Target: DUF3892 domain-containing protein from Microcystis aeruginosa, sequence MQLIEAMATDRARRVTTKYGERTVIDCVRRDNGEKVTVWRGGDDEYSQKHVIRNARLTLTLDNKGKYSLVEDPNLVNLGQPYPLKPCR
Binder: a nanobody, numbered straight along the chain like the target, starting sequence QVQLQESGGGSVQAGGSLKLSCAASGRTIDFYTMGWFRQAPGQDREFVATINLFDDTLYADSVKGRFTISRDNAKNTGYLQMNSLKPEDTAVYYCAAREFGGLRSPSEYDYWGQGTQVTVSS

The two are predicted to dock like this:
Amino acid sequence: MQLIEAMATDRARRVTTKYGERTVIDCVRRDNGEKVTVWRGGDDEYSQKHVIRNARLTLTLDNKGKYSLVEDPNLVNLGQPYPLKPCR
Amino acid sequence: QVQLQESGGGSVQAGGSLKLSCAASGRTIDFYTMGWFRQAPGQDREFVATINLFDDTLYADSVKGRFTISRDNAKNTGYLQMNSLKPEDTAVYYCAAREFGGLRSPSEYDYWGQGTQVTVSS
Repeated sequence: MQLIEAMATDRARRVTTKYGERTVIDCVRRDNGEKVTVWRGGDDEYSQKHVIRNARLTLTLDNKGKYSLVEDPNLVNLGQPYPLKPCR
Repeated sequence: QVQLQESGGGSVQAGGSLKLSCAASGRTIDFYTMGWFRQAPGQDREFVATINLFDDTLYADSVKGRFTISRDNAKNTGYLQMNSLKPEDTAVYYCAAREFGGLRSPSEYDYWGQGTQVTVSS
């Protein structure tokens, strides 16, 4: 498992696919500057609440090349939404 | 479309300081890498410094410790603080930008300013 720092370039958004609703997060990796897209479930409350333009993200990359968002446990336990801190 | 305009160039004696500005318009620079390059007469354009969207910086060996690149996204402006200037720093200085990543190569940058002259006399 590889941890990767990234910055969201837009808020998380819902899209309709032939397989149902999905959440898309577009971001840029810090280490190489490449654009990546993270796909999550369509009713992904965490992403809808916290992934905003320029939010700092931590991702995992698996051996098949799939990116997954690591949720900040401090944000998961909050009772109300607020955005992730902007990358500085 | 991003337009870049440098300012702050001029003449200074060796050992002096100048601060260059690169004002951007058209789009915000939040997700851009900003770079500074320079070109002396009869020479190729030379990498000076770059700052990415995470504020990670990279400097040419010839300017490390003397020059500082920075940016202020609220003002949509990049900066190059030049201290301990030497006659060999004399050149036209160019601001450059590209979306997301970018490093030392001029070919990596899509947008360029028109340049500002810096002259350092002994």
Every structure and every binding outcome described here is computed by a model; none has been measured.

The first design makes a single edit in CDR2 of the binder, p.Asp56Trp. In the starting binder, which is the first running best, Asp56 forms a salt bridge with the target's Arg30, a loop residue. The p.Asp56Trp variant binds the target worse, probably. The model finds no pose for Trp56 that can be trusted. A likely reason is that tryptophan is bulky and neutral, so it cannot replace the charge pairing with Arg30. The starting binder remains the running best.

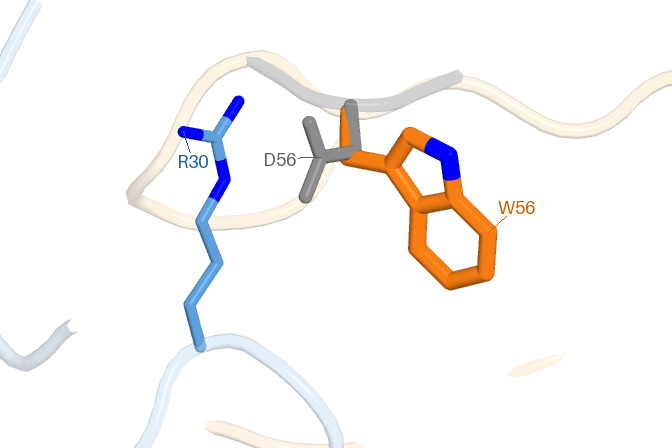
Binder edit p.Asp56Trp laid onto the earlier pose, with the old side chain in gray, the new one in orange and target residue Arg30 in blue. Dashes in these pictures mark polar contacts in a single prediction; the text counts only contacts that most of the models share.

The next design pairs p.Phe31Tyr in CDR1 with p.Phe100Tyr in CDR3. Phe31 packs against the target's Met7, Thr9, Arg53 and Asn54, while Phe100 rests on Val28 and Lys35. Together, p.Phe31Tyr and p.Phe100Tyr yield a binder that, compared to the running best, is predicted to grip the target less firmly. Neither tyrosine is placed with confidence. Each edit adds a polar hydroxyl to a greasy ring, and one or both may be poorly accommodated; the pair cannot say which. The running best is unchanged.

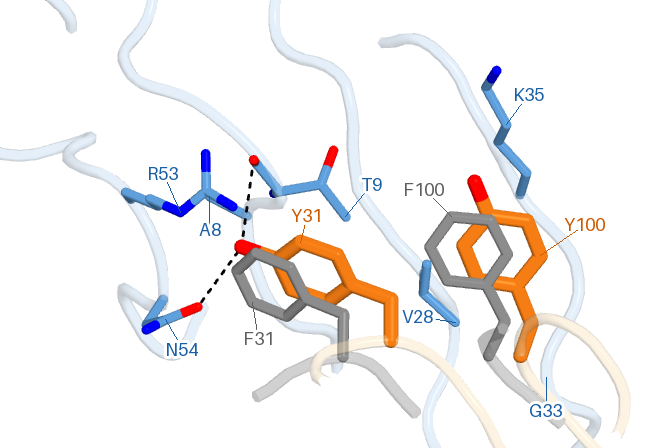
Binder edits p.Phe31Tyr and p.Phe100Tyr beside target residues Ala8, Thr9, Val28, Gly33, Lys35, Arg53 and Asn54.

Again starting from the original binder, this design combines p.Phe31Leu in CDR1 with p.Asp55Asn in CDR2. Phe31 has the four contacts just described, and Asp55 only grazes the target's Arg88. In our computational screen, the pair p.Phe31Leu and p.Asp55Asn is predicted to strengthen binding. Leu31 keeps Thr9 and Arg53 but gives up Met7 and Asn54. The side chain of Asn55 hydrogen-bonds to the backbone of Arg88. Elsewhere, binder Asp30 gains a hydrogen bond to Asn54 and Phe100 reaches Thr9, while Leu53 lets go of Val28. The new hydrogen bonds may outweigh the lost packing, though the two edits' shares cannot be separated. Both are carried forward in the new running best.

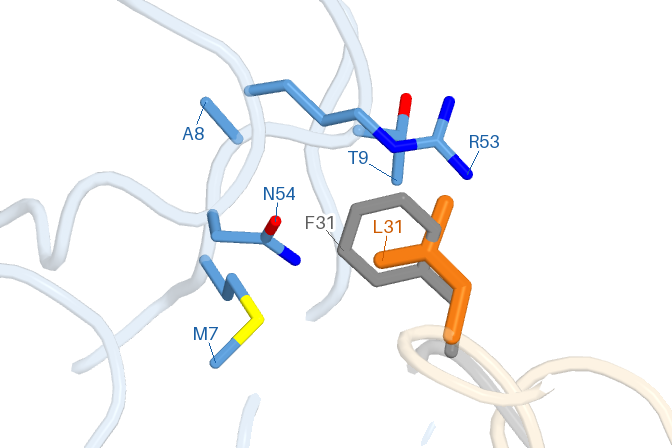
Binder edit p.Phe31Leu beside target residues Met7, Ala8, Thr9, Arg53 and Asn54.

Here the edits are p.Thr28Val in CDR1 and p.Asp56Lys in CDR2. Thr28 makes only slight contact with the target's Arg53; Asp56 holds its salt bridge with Arg30. In the p.Thr28Val, p.Asp56Lys variant, recognition of the target is predicted to be much poorer. The model offers no dependable placement for either new residue. Lysine puts a positive charge where a negative one had faced Arg30, so repulsion probably contributes, but valine's part is unknown. Neither edit is kept.

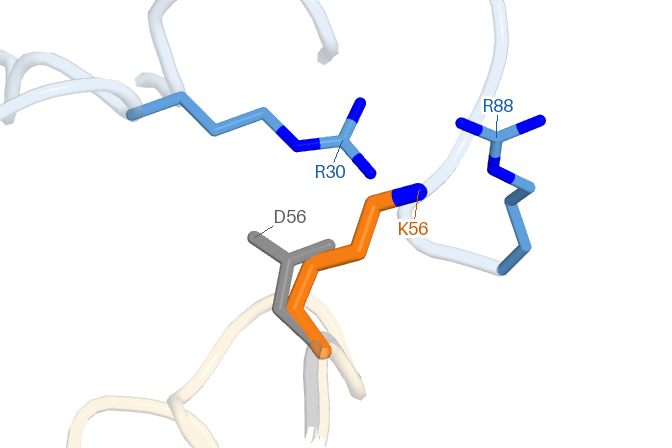
Binder edit p.Asp56Lys laid onto the earlier pose, with target residues Arg30 and Arg88.

This design changes CDR1 alone, with p.Leu31His. Leu31 packs on the target's Thr9, in a loop, and on Arg53. Mutation: p.Leu31His | predicted binding call: strongly weakened relative to the running best. His31 has no reliable pose. Its polar ring is probably a poor substitute for leucine's greasy surface. Leu31 stays.

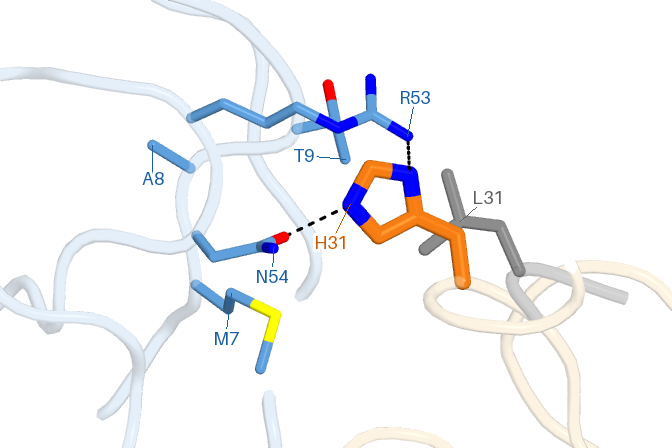
Binder edit p.Leu31His beside target residues Met7, Ala8, Thr9, Arg53 and Asn54.

Two acidic residues change at once: p.Asp30Gly in CDR1 and p.Asp56Trp in CDR2. Asp30 forms a salt bridge with the target's Arg53 and a hydrogen bond to Asn54; Asp56 pairs with Arg30. With p.Asp30Gly and p.Asp56Trp, the hold of the binder on the target is expected to loosen greatly. Neither replacement settles into a credible position. Both edits remove a negative charge facing an arginine, which plausibly costs binding, though the design does not divide the loss between them. The running best stands.

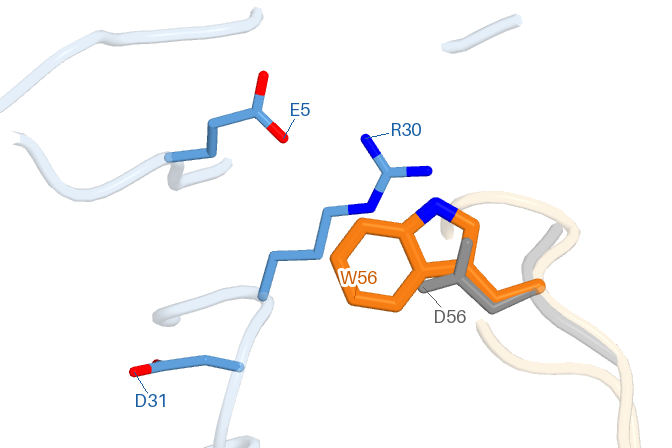
Binder edit p.Asp56Trp laid onto the earlier pose, with target residues Glu5, Arg30 and Asp31.

The edits are now p.Asp56Thr in CDR2 and p.Gly101Phe in CDR3. Asp56 has its salt bridge with Arg30, and Gly101 just brushes the target's Gly33. The p.Asp56Thr, p.Gly101Phe variant binds the target far worse, probably. Both new side chains lack a confident placement. Losing the charge opposite Arg30 may explain part of this; what Phe101 does remains open. The running best is kept.

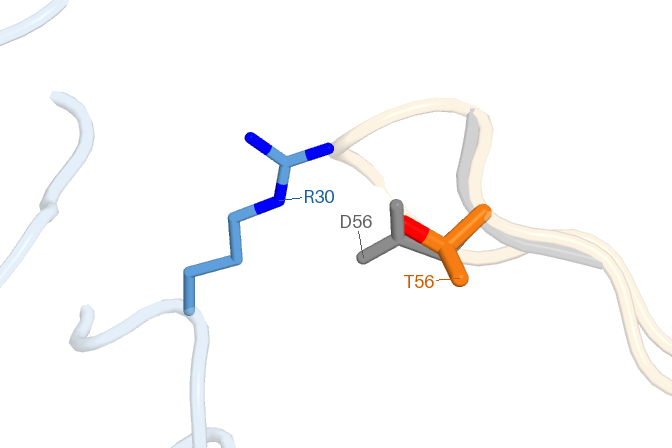
Binder edit p.Asp56Thr laid onto the earlier pose, with target residue Arg30.

A single CDR2 edit, p.Asp56Tyr, again replaces the partner of the target's Arg30. It yields a binder that, compared to the running best, is predicted to grip the target far less firmly. No trustworthy pose emerges for Tyr56. An aromatic ring with a hydroxyl is still neutral, so it probably cannot stand in for the salt bridge. Asp56 remains.

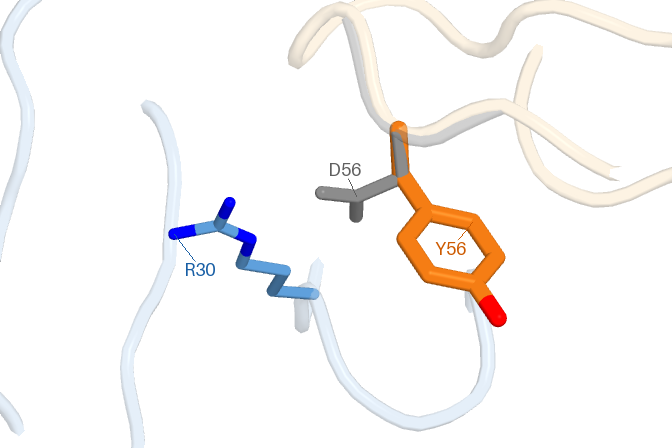
Binder edit p.Asp56Tyr laid onto the earlier pose, with target residue Arg30.

The following design tests p.Asp56Thr by itself, without any change at position 101. The residue replaced is once more the one bridging to Arg30. In our computational screen, p.Asp56Thr is predicted to weaken binding severely. Thr56 cannot be placed reliably. Threonine is small and polar but uncharged, which likely leaves Arg30 without its partner. This edit alone brings a large predicted loss, so the earlier pair with Phe101 says little about phenylalanine. The running best does not change.

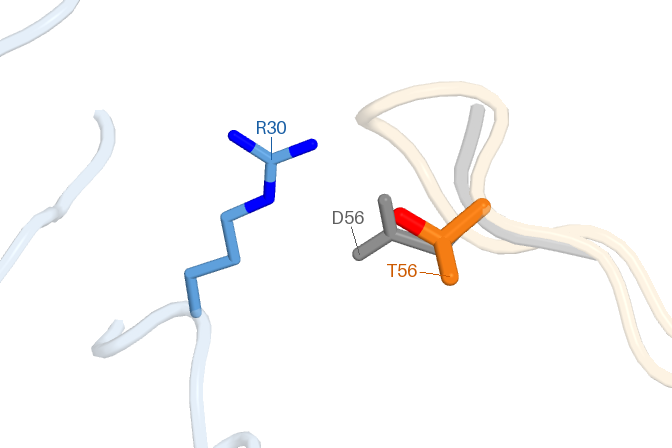
Binder edit p.Asp56Thr, tested alone and laid onto the earlier pose, with target residue Arg30.

In CDR3, p.Phe100Tyr returns, this time alone and beside Leu31. Phe100 packs on the target's Thr9, Val28 and Lys35. In the p.Phe100Tyr variant, recognition of the target is predicted to be better. Tyr100 touches the same three residues, so the contacts do not explain the gain; the hydroxyl may simply suit these partly polar surroundings. Tyr100 joins the running best.

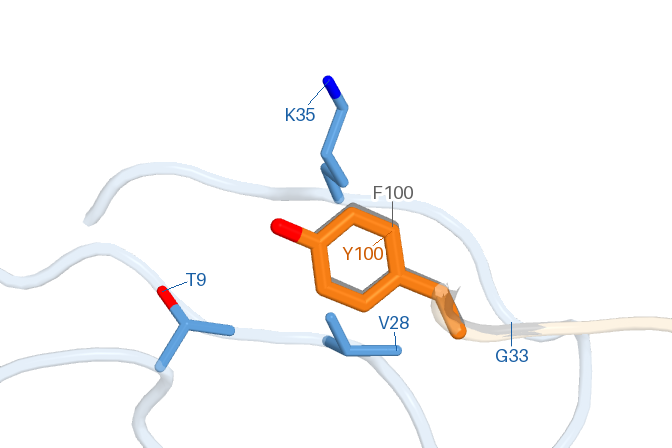
Binder edit p.Phe100Tyr beside target residues Thr9, Val28, Gly33 and Lys35.

This design joins p.Leu53Pro in CDR2 with p.Tyr100Phe in CDR3. Leu53 packs on the target's Met7, and Tyr100 on Thr9, Val28 and Lys35. Mutation: p.Leu53Pro, p.Tyr100Phe | predicted binding call: strongly weakened relative to the running best. Pro53 still meets Met7, but Phe100 keeps only Val28. Binder Asp30 newly packs on Asn54 and Leu31 on Met7, without making up the difference. The contacts lost at position 100 may matter, yet proline's effect cannot be separated out. Both edits are dropped.

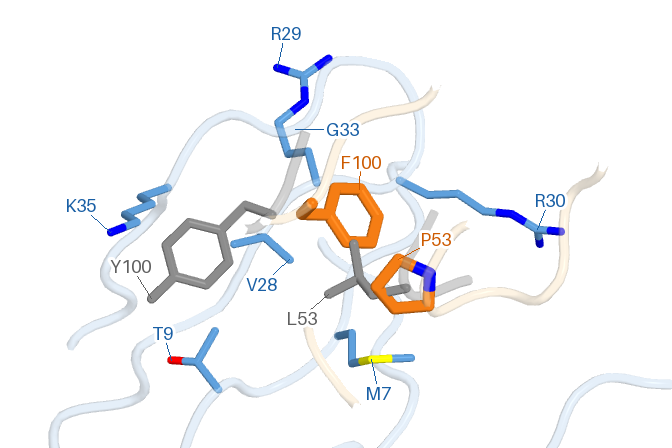
Binder edits p.Leu53Pro and p.Tyr100Phe beside target residues Met7, Thr9, Val28, Arg29, Arg30, Gly33 and Lys35.

Two neighbors in CDR1 change together: p.Asp30Glu and p.Leu31Tyr. Asp30 holds Arg53 by a salt bridge and Asn54 by a hydrogen bond, while Leu31 packs on Thr9 and Arg53. With p.Asp30Glu and p.Leu31Tyr, the hold of the binder on the target is predicted to loosen greatly. Neither residue has a firm pose. Glutamate keeps the charge, so its extra length, tyrosine's bulk and polarity, or both may be at fault. Asp30 and Leu31 stay.

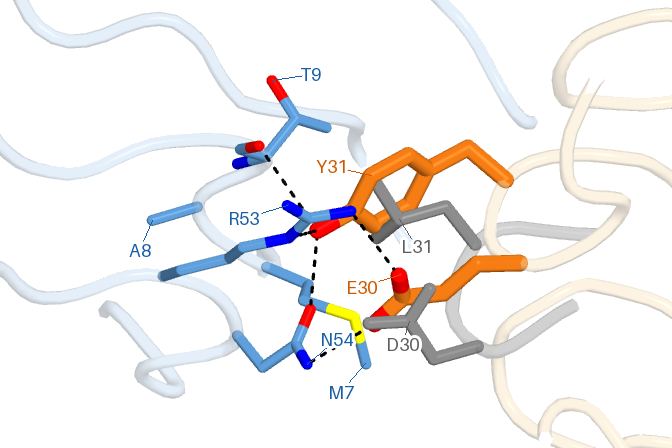
Binder edits p.Asp30Glu and p.Leu31Tyr beside target residues Met7, Ala8, Thr9, Arg53 and Asn54.

The edits here are p.Asp30Asn in CDR1 and p.Phe54Leu in CDR2. Asp30 has the contacts just given. Phe54 packs broadly on the target, over Ala6, Met7, Arg29, Arg30 and Arg56. The p.Asp30Asn, p.Phe54Leu variant binds the target far worse, probably. The model is unsure where either new side chain goes. One edit removes a charge and the other shrinks a large aromatic surface; either loss could hurt, and the pair does not tell them apart. The running best holds.

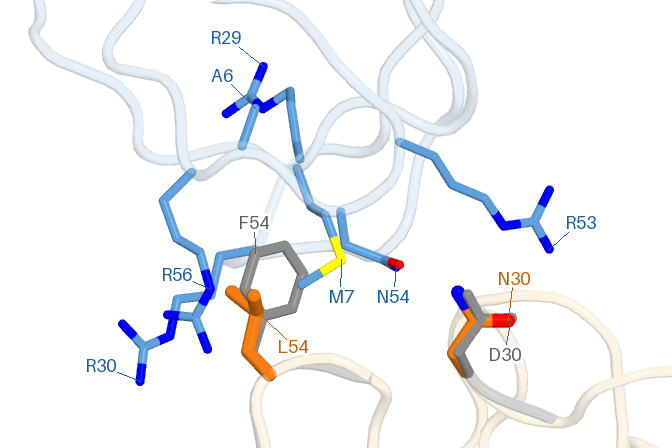
Binder edits p.Asp30Asn and p.Phe54Leu laid onto the earlier pose, with target residues Ala6, Met7, Arg29, Arg30, Arg53, Asn54 and Arg56.

This design makes p.Phe54Lys in CDR2 and p.Tyr100Ser in CDR3, replacing the broad packing of Phe54 and Tyr100's contacts with Thr9, Val28 and Lys35. Together they yield a binder that, compared to the running best, is predicted to grip the target far less firmly. Neither lysine nor serine is positioned convincingly. Lysine brings positive charge close to three target arginines, a probable handicap, though serine's share is unresolved. Both edits are discarded.

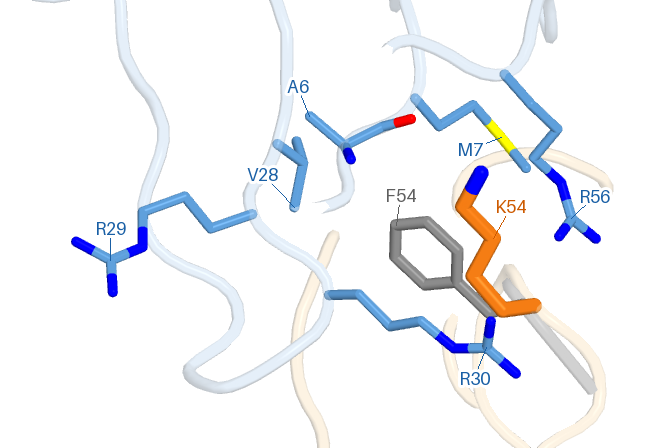
Binder edit p.Phe54Lys laid onto the earlier pose, with target residues Ala6, Met7, Val28, Arg29, Arg30 and Arg56.

Attention returns to CDR3 with p.Gly101Leu alone. Gly101 makes only fleeting contact with the target's Gly33. In our computational screen, p.Gly101Leu is predicted to strengthen binding. Leu101 now packs on Asn32 and Gly33. Asp30 also packs on Asn54, and the backbone of Phe54 hydrogen-bonds to Arg56. Glycine has no side chain to offer, so the added surface is a likely source of the gain. Leu101 enters the running best.

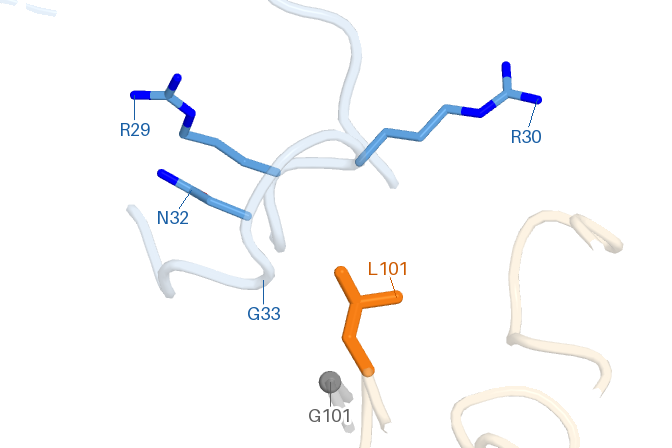
Binder edit p.Gly101Leu beside target residues Arg29, Arg30, Asn32 and Gly33.

A conservative CDR2 edit follows, p.Asp56Glu, at the residue that bridges to the target's Arg30. In the p.Asp56Glu variant, recognition of the target is predicted to be much poorer. Yet Glu56 keeps the salt bridge and also packs on Arg30, so the contacts do not account for the drop. Glutamate's greater length may fit less well. Aspartate is retained.

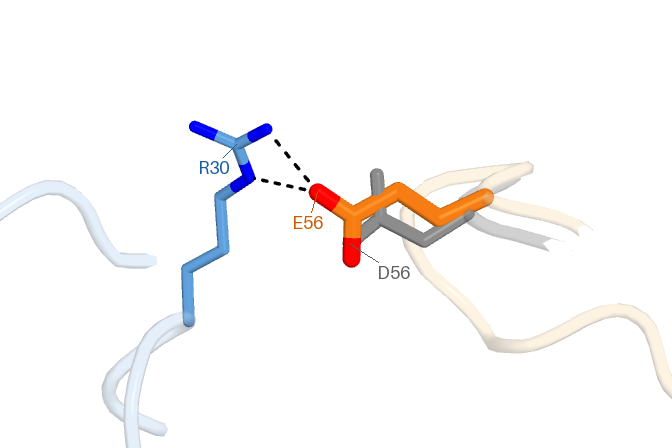
Binder edit p.Asp56Glu beside target residue Arg30.

Now two CDR3 edits come together, p.Tyr100Asn and p.Leu103His. Tyr100 packs on Thr9, Val28 and Lys35, whereas Leu103 has no lasting contact with the target. Mutation: p.Tyr100Asn, p.Leu103His | predicted binding call: improved relative to the running best. The side chain of Asn100 hydrogen-bonds to the backbone of Gly33 and packs on that residue. His103, like its predecessor, has no stable contact, and binder Phe54 picks up Val28. The new hydrogen bond may repay the lost packing, but histidine's influence is not isolated. Both edits are carried forward.

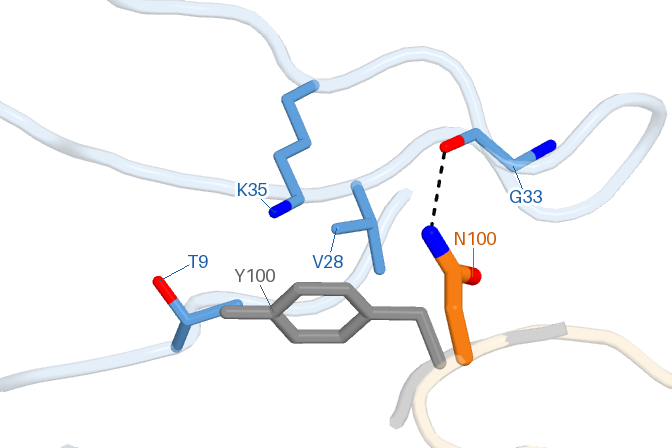
Binder edit p.Tyr100Asn beside target residues Thr9, Val28, Gly33 and Lys35.

This design combines p.Asp56Glu in CDR2 with p.Asn100Leu in CDR3. Asp56 pairs with Arg30; Asn100 holds Gly33. With p.Asp56Glu and p.Asn100Leu, the hold of the binder on the target is predicted to loosen greatly. The binder sits differently: Leu100 packs on Met7, Val28 and Arg30, while Glu56 has no steady partner. Leucine cannot form the side-chain hydrogen bond that asparagine makes, which may contribute alongside the change at 56. The running best is retained.

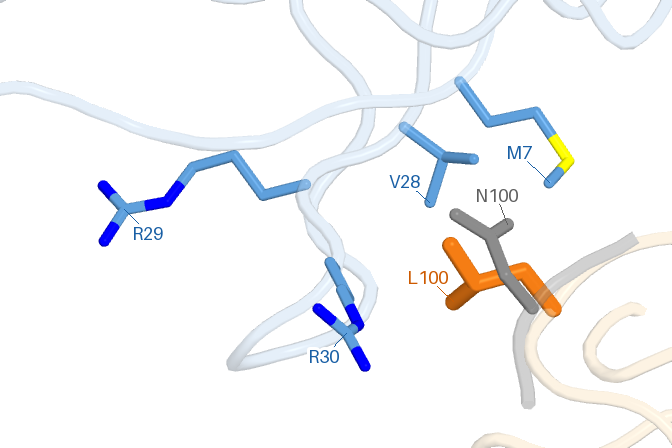
Binder edits p.Asp56Glu and p.Asn100Leu in the new pose with the old binder laid onto it, showing position 100 and target residues Met7, Val28, Arg29 and Arg30.

The edits are p.Asp30Gln in CDR1 and p.Asp56Trp in CDR2. Asp30 bridges to Arg53 and both hydrogen-bonds to and packs on Asn54; Asp56 bridges to Arg30. The p.Asp30Gln, p.Asp56Trp variant binds the target far worse, probably. No convincing pose is found for either residue. Both replacements are neutral, so two charge pairings are probably lost, in proportions the design leaves unknown. Neither edit is adopted.

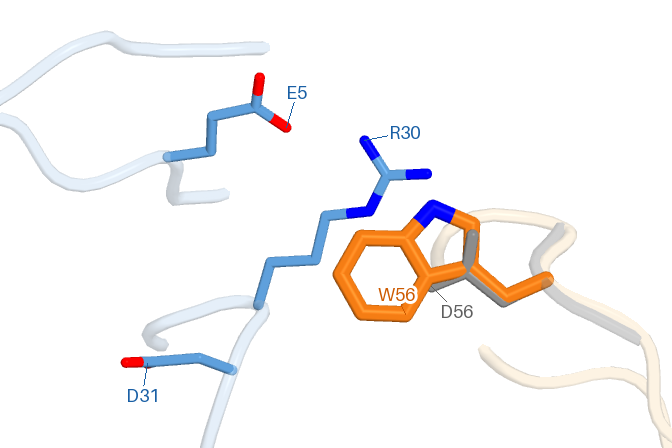
Binder edit p.Asp56Trp laid onto the earlier pose, with target residues Glu5, Arg30 and Asp31.

The overall best is therefore the running best that gained Asn100 and His103. It also carries Leu31, Asn55 and Leu101, and is predicted to bind far better than the starting binder. Final binder sequence: QVQLQESGGGSVQAGGSLKLSCAASGRTIDLYTMGWFRQAPGQDREFVATINLFNDTLYADSVKGRFTISRDNAKNTGYLQMNSLKPEDTAVYYCAARENLGHRSPSEYDYWGQGTQVTVSS

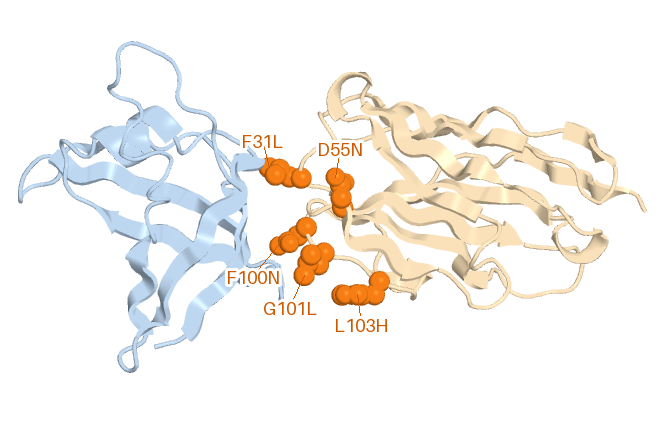
The whole final complex, with the target in pale blue, the binder in pale orange and the side chains that differ from the start as orange spheres.

What this target wants, as far as the predictions show, is acid opposite its arginines and well-matched packing between them. They favor aspartate at binder position 56, facing Arg30. Tryptophan, tyrosine, threonine and glutamate each lose ground there when tested alone, and lysine does so alongside another edit. Negative charge seems useful but not sufficient, since even glutamate falls short. Aspartate is also favored at position 30, facing Arg53 and Asn54, although every replacement there came with a second edit.

At position 31, a compact greasy leucine is favored over histidine; tyrosine fares poorly too, but only in pairs. Position 54 appears to want a broad aromatic such as phenylalanine, with leucine and lysine tested only in company. Leu53 rests on Met7, and proline there is likewise judged only in a pair.

In CDR3, leucine at 101 is favored over glycine for packing on Asn32 and Gly33. Position 100 is more adaptable: tyrosine improves on phenylalanine once Leu31 is present, and asparagine, arriving with His103, does better still, perhaps by holding Gly33's backbone. Asn55 arrived with Leu31, so its own value is uncertain. The predictions advise most clearly against giving up Asp56, and more tentatively against placing positive charge near the target's arginines.